Substitutions in a minibinder against IsdG

The starting design is a 64-residue helical minibinder modelled against IsdG, a heme-degrading monooxygenase from Bacillales.

Target: MVIVQNKTLITKGNGDLLVERFNKVGQIEHAEGFLGLEVLTNMKSKEQDEIVISTRWESKDDFYLWTKSQAFRDAHSGKNKRPDYIIGNEVSFFSVDVVRMPIAQAL

Starting design: SNSEEFLRMLVEMAEERLSPGERRELRRRMRRATEDEKFDIVMEFMRRGYGPAGVALFLLYAMQ

Folding the sequences together gives this model.
């Protein structure tokens, strides 16, 4: 099980615009091996807003297959809405080695 | 494998925006890379071809 995080750097004060793009069910929820998506805002005040798209997958290959399938759609869609608030990003891959759950999960 | 197919796709995308010399450099670095290094190498060349904002958008759209 892996977590893939896309840390996106946004012009200050515009982080909510990216958050709103993810405030709906998308196509990724149908992907094989997809286990969840969270949108995280770094609460620390900085010169840039930082929004993390954190996805969880059964395997790293599930993420690769999904991302490949979406890349071809973008390249051929011709819908190029390039928001001017996006500065850049960094992608991090994490192995999920331990999961601990609250005791209240029991019936 | 899905990782090989994905990385090959990204190399092709980067090469669309790279000079012949940069394309040779990318291929050379990919041959020498460990599996753990390949994604970071191709993202570096994607940034050269599409810019940092362009790469960020590509990945954001793919995660929707």
């Amino acid at each position: 099980m892996v977590i893939v995080q896309n840390k996106t750097l946004i012009t200050k004060g515009n982080g909510d615009l990216l958050v709103e793009r993810f405030n709906k069910v998308g196509q990724i929820e149908h992907a094989e091996g997809f286990l969840g998506l969270e949108v995280l805002t770094n609460m620390k005040s900085k010169e840039q807003d930082e929004i993390v798209i954190s996805t969880r997958w059964e395997s790293k290959d599930d993420f690769y297959l999904w991302t490949k399938s979406q890349a071809f759609r973008d390249a051929h869609s011709g819908k190029n809405k390039r928001p001017d608030y996006i500065i850049g990003n960094e992608v991090s891959f994490f192995s999920v080695d331990v999961v601990r759950m609250p005791i209240a999960q029991a019936l | 494998s899905n990782s090989e197919e994905f990385l090959r796709m990204l190399v092709e995308m980067a090469e669309e925006r790279l000079s012949p010399g940069e394309r040779r450099e990318l291929r050379r670095r990919m041959r020498r890379a460990t599996e753990d290094e390949k994604f970071d190498i191709v993202m570096e060349f994607m940034r050269r071809g599409y810019g940092p904002a362009g790469v960020a958008l590509f990945l954001l759209y793919a995660m929707q």

The binder's helix 1 lies against the target helix running from D61 to A71, and its helix 3 sets F39 on target strand residues V91 and F93. Helix 4 reaches across the target's strands, helices and the loop around R82, and the binder's terminal Q64 hydrogen-bonds, backbone to backbone, with target Q27 and I28.

Structures and effects on binding are all computed, judged from a model's assessment of the interface rather than measured. Each candidate is made from, and compared with, the best design so far, called the incumbent.

Candidate 1. A53G removes a helix 4 methyl group that only grazes target R82, I86 and I87. The candidate is a poorer predicted binder, and the model cannot place it reliably. With so little contact to lose, the cost may come from glycine loosening the helix.

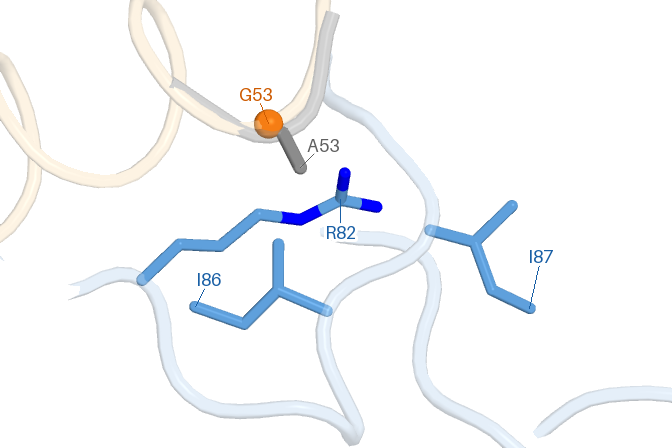
A53G with target R82, I86 and I87; in the close-ups, the old side chain is gray, the new one orange and target residues blue. In every panel, a dashed line is a polar contact in that particular model; the text counts only contacts that most of the models share.

Candidate 2. V55Q replaces a helix 4 valine in faint contact with target N89. This is predicted to destabilize the complex, and the binder's position becomes uncertain. The contacts offer no explanation, though valine may help hold the binder's own helices together.

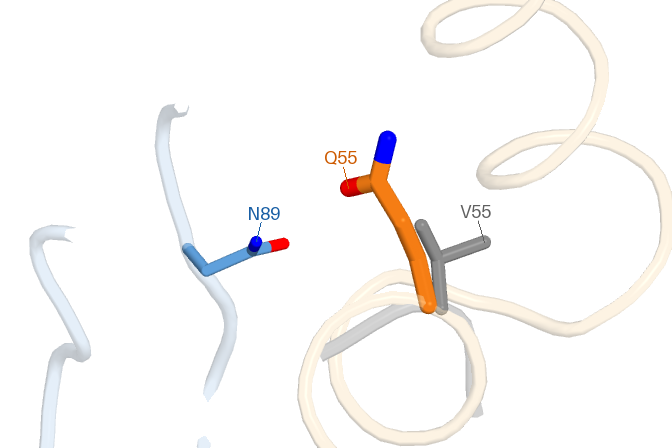
V55Q with target N89.

Candidate 3. S3Q lengthens a helix 1 residue that rests on target Y64. The result is a far better predicted binder and becomes the incumbent. Q3 has the same partner, but its longer side chain may cover more of the tyrosine ring, and glutamine also suits a helix better than serine does.

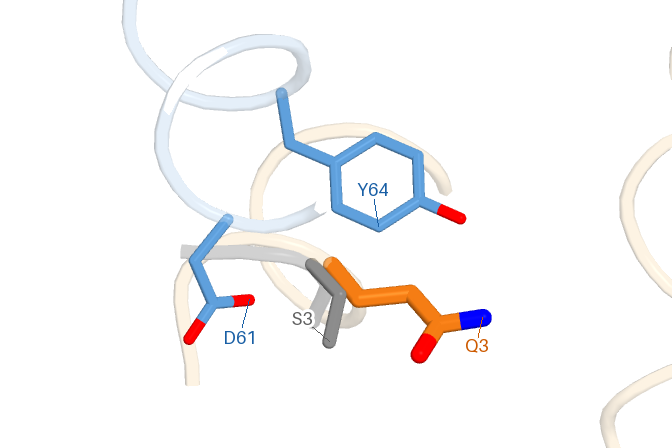
S3Q with target D61 and Y64.

Candidate 4. A62P/Q64F changes the binder's C-terminal end. Its A62 makes a backbone hydrogen bond to target W66, while its Q64 touches target F22 and pairs with the backbone of Q27 and I28. The pair is predicted to destabilize the complex severely. P62 meets target W66 and Q70, and F64 meets L18, R21 and F22, but those hydrogen bonds are gone. Binder L60 also leaves target F22, and binder M63 leaves target N6 and I53. Proline may distort the helix end, though either substitution could be responsible.

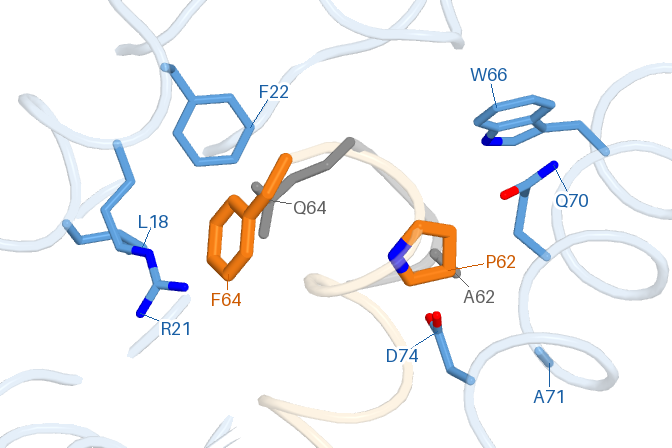
A62P/Q64F with target L18, R21, F22, W66 and Q70.

Candidate 5. N2L/Q3A alters neighbors in helix 1, where N2 touches target D61 and L65, and Q3 touches target Y64. The candidate is a poorer predicted binder. Both new residues keep the same partners. Alanine may cover too little of the ring, or leucine may sit badly beside an aspartate; the effects cannot be separated.

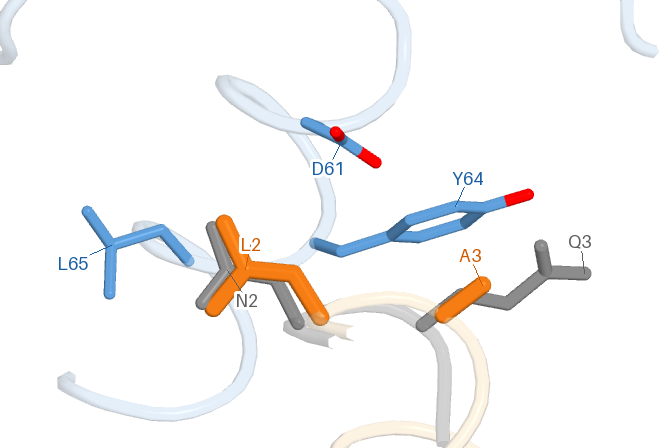
N2L/Q3A with target D61, Y64 and L65.

Candidate 6. F39E/A62S replaces the phenylalanine lying on target V91 and F93 and the alanine whose backbone bonds to target W66. A much poorer predicted binder results. S62 keeps the bond and touches target T67, while E39 retains F93 but loses V91. A charge on this nonpolar patch is a plausible cause, although serine may contribute.

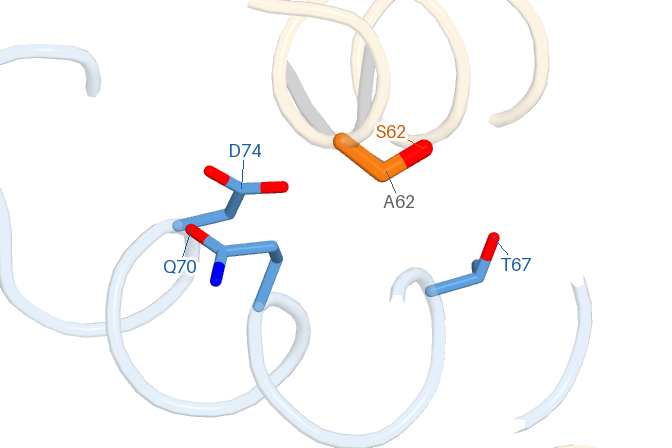
A62S with target T67, Q70 and D74.

Candidate 7. L60Q puts an amide in place of the helix 4 leucine nestled among target L18, F22 and I86. It is predicted to destabilize the complex greatly. Q60 keeps L18 and hydrogen-bonds to target R21, but loses F22 and I86. Helix 4 gains contacts with target V4, N6 and D74, while binder A53 loses its backbone bond to target I87 and binder A56 leaves G88. These gains apparently cannot replace leucine in a hydrophobic pocket.

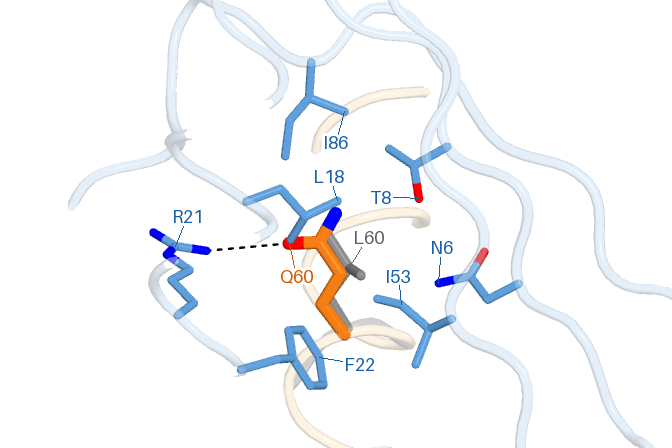
L60Q with target L18, R21, F22 and I86.

Candidate 8. A56S adds a hydroxyl to the helix 4 alanine lying against target G88 and N89. This is a far poorer predicted binder, with no dependable placement on the target. The close approach to the strand may favor a small, nonpolar side chain.

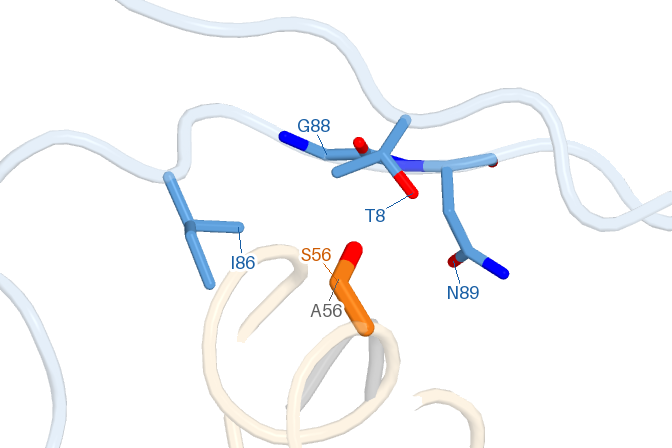
A56S with target T8, I86, G88 and N89.

Candidate 9. E5D shortens the helix 1 glutamate that forms a salt bridge with target K68. Predicted binding is about the same, and the incumbent stays. D5 still touches K68 without the salt bridge, which suggests that this ion pair contributes little.

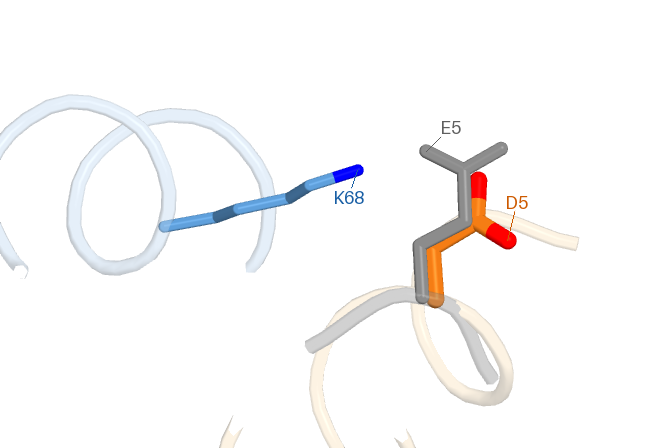
E5D with target K68.

Candidate 10. Q3N removes a methylene from the binder glutamine on target Y64. The substitution is predicted to destabilize the complex sharply. N3 still touches the tyrosine, so the contacts do not explain the size of the loss. As with serine, shorter reach and a weaker preference for helix may matter.

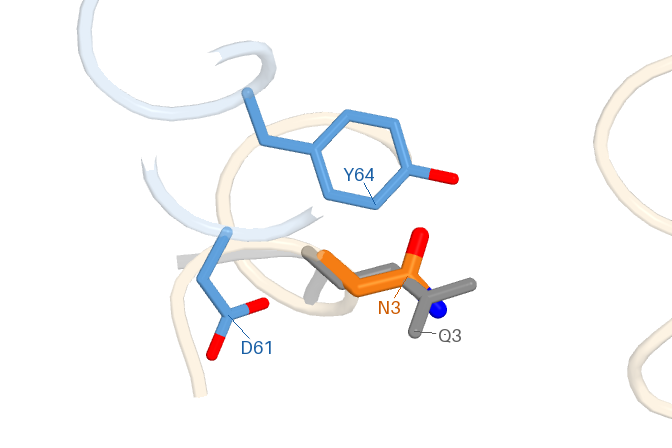
Q3N with target D61 and Y64.

Candidate 11. P52Y replaces a proline at the start of helix 4 that skims target I87, G88 and N89. The candidate is a much poorer predicted binder. Y52 only brushes I87 and G88, so its ring gains little, and the helix may miss proline's rigidity.

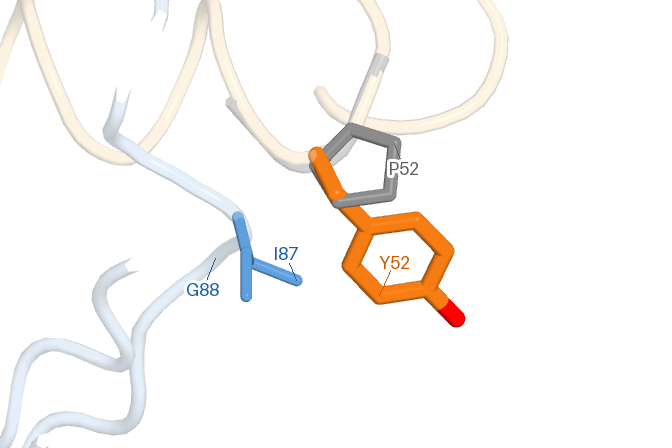
P52Y with target I87 and G88.

Candidate 12. L57D introduces a charge where a helix 4 leucine leans on target R82 and P83. The predicted stability of the complex hardly changes, and the substitution is not kept. D57 forms a salt bridge with target R21 and touches R82 and I86, while binder Q64 gains a hydrogen bond to R21. In this arginine-rich setting, polar gains may offset the lost leucine.

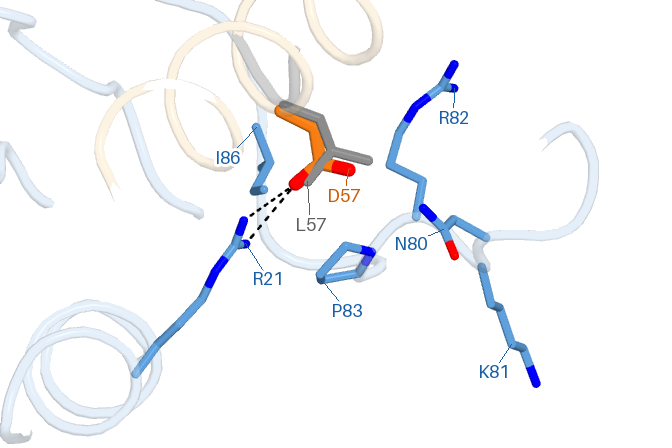
L57D with target R21, R82, P83 and I86.

Candidate 13. F6W/P52F enlarges the binder phenylalanine on target Y64, T67 and K68, and replaces the proline that skims target I87, G88 and N89. The outcome is a far poorer predicted binder whose position the model leaves unresolved. Losing proline could suffice, given P52Y, so tryptophan's own effect remains unknown.

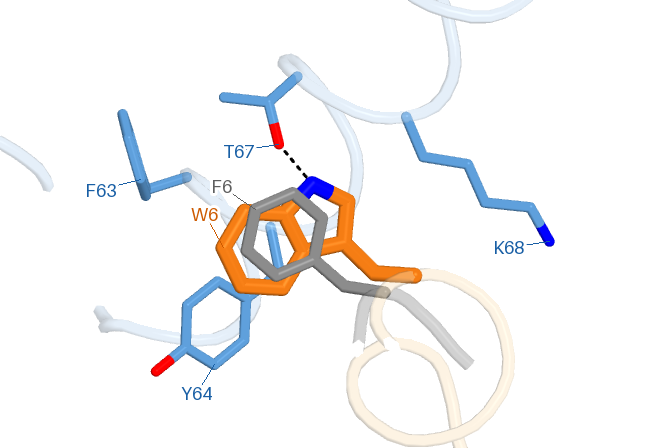
F6W with target F63, Y64, T67 and K68.

Candidate 14. Q3A/Y50E trims the glutamine on target Y64 and replaces a helix 3 tyrosine that just reaches target R82. Together they are predicted to destabilize the complex greatly, and no trustworthy arrangement emerges. The loss fits the pattern for short residues at binder position 3, but Y50E may share responsibility.

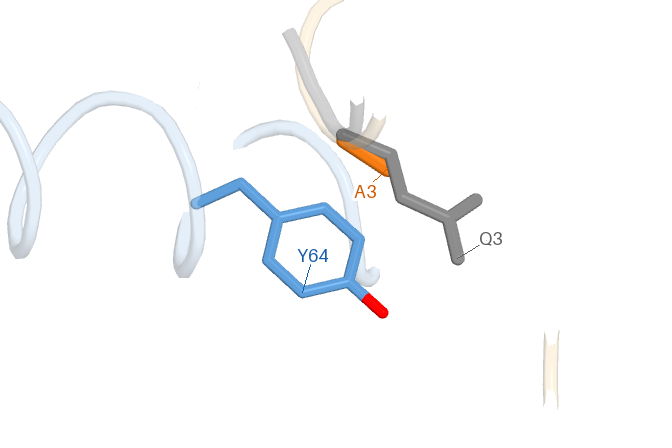
Q3A, laid onto the earlier design's pose, with target Y64.

Candidate 15. A62L enlarges the helix 4 alanine whose backbone bonds to target W66. This is a far better predicted binder and takes over as the incumbent. L62 keeps that bond and fits against target T67, Q70 and A71, probably filling space that alanine leaves empty. Binder F58 gives up target A71, while binder N2 gains contact with target Y64 and hydrogen bonds to target D61 and K68.

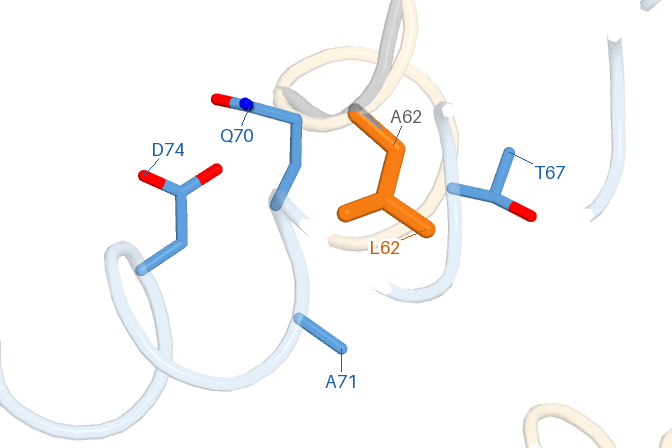
A62L with target T67, Q70, A71 and D74.

Candidate 16. F39V shrinks the helix 3 residue that now spans target Y64, V91 and F93. It is predicted to destabilize the complex severely. V39 scarcely reaches Y64 and loses the strand residues. Together with the glutamate variant, this suggests that the patch needs a side chain that is large as well as nonpolar.

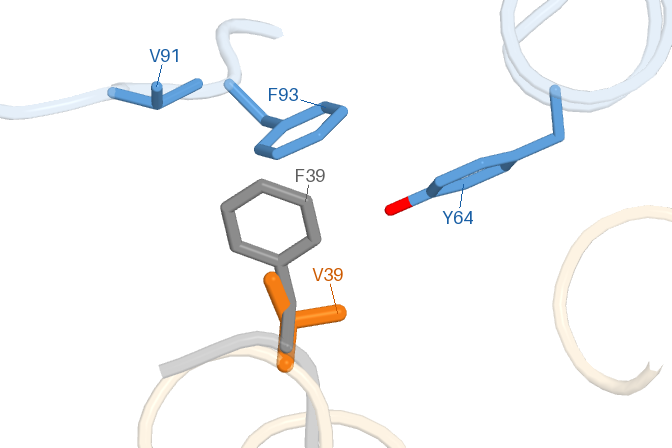
F39V with target Y64, V91 and F93.

Candidate 17. A56S is made on the incumbent carrying L62, where the alanine still lies against target G88 and N89. Here too it yields a much poorer predicted binder. S56 keeps both partners and hydrogen-bonds to their backbone and to the N89 side chain, but binder F39 loses target Y64. Accommodating the hydroxyl may shift the binder at a cost the new bonds do not repay.

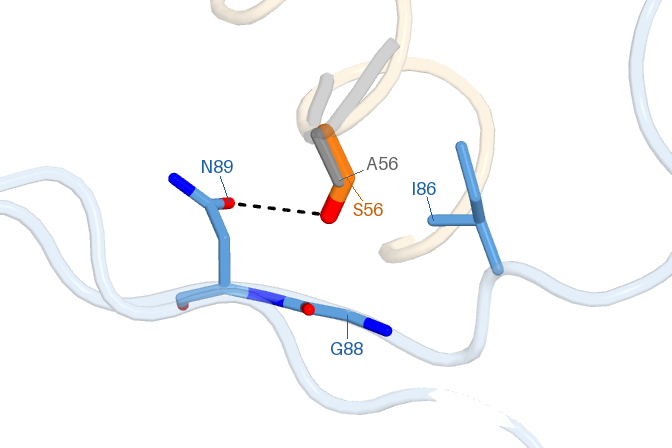
A56S with target I86, G88 and N89.

Candidate 18. M9Y/L59M replaces the helix 1 methionine on target K68, A71 and F72, and the helix 4 leucine on target V91. The pair is predicted to stabilize the complex and becomes the incumbent. Y9 loses K68, keeps A71 and F72, and hydrogen-bonds to the A71 backbone. M59 stays on V91, and binder Y61 gains a backbone hydrogen bond to target Q70. Tyrosine's combination of ring and hydroxyl may help, but neither substitution is tested alone.

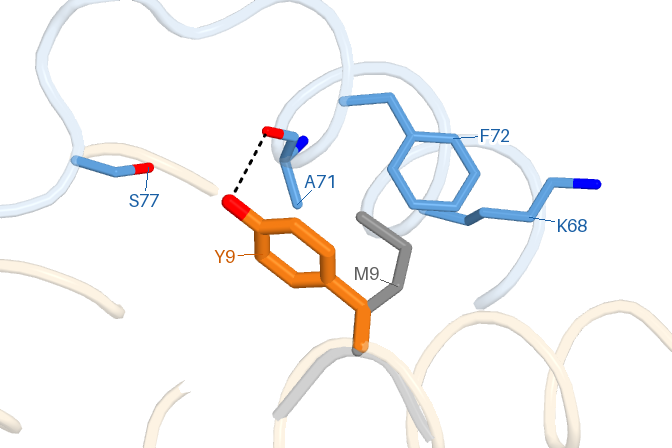
M9Y with target K68, A71, F72 and S77.

The best design overall carries S3Q/M9Y/L59M/A62L. It is a far better predicted binder than the start, and its interface is modelled with confidence.

Final design: SNQEEFLRYLVEMAEERLSPGERRELRRRMRRATEDEKFDIVMEFMRRGYGPAGVALFMLYLMQ

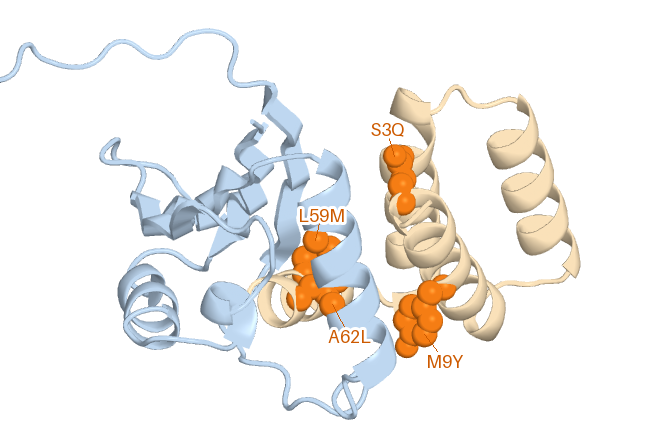
The final complex, with the target pale blue, the binder pale orange and side chains that differ from the start as orange spheres.

Against this target, the predictions favor nonpolar side chains sized to their sites. On the binder, that means phenylalanine at 39 over target Y64, V91 and F93, leucine at 60 against L18 and F22, leucine at 62 against T67, Q70 and A71, and a small alanine at 56 against G88 and N89. In helix 1, they favor glutamine at 3 on target Y64, with F6 alongside. Tyrosine at 9 and methionine at 59 are supported only as a pair. The best model also retains backbone hydrogen bonds from binder A53 to target I87, from L62 to W66, and from Q64 to Q27 and I28.

Binder positions 5 and 57, near the target's lysine and arginines, tolerate aspartate without predicted gain. The predictions disfavor shortening the side chain at 3 or 39 and adding polarity at 56 or 60, even when new hydrogen bonds form. They also favor keeping binder P52, A53 and V55, which have little side-chain contact with the target but may maintain the shape of helix 4.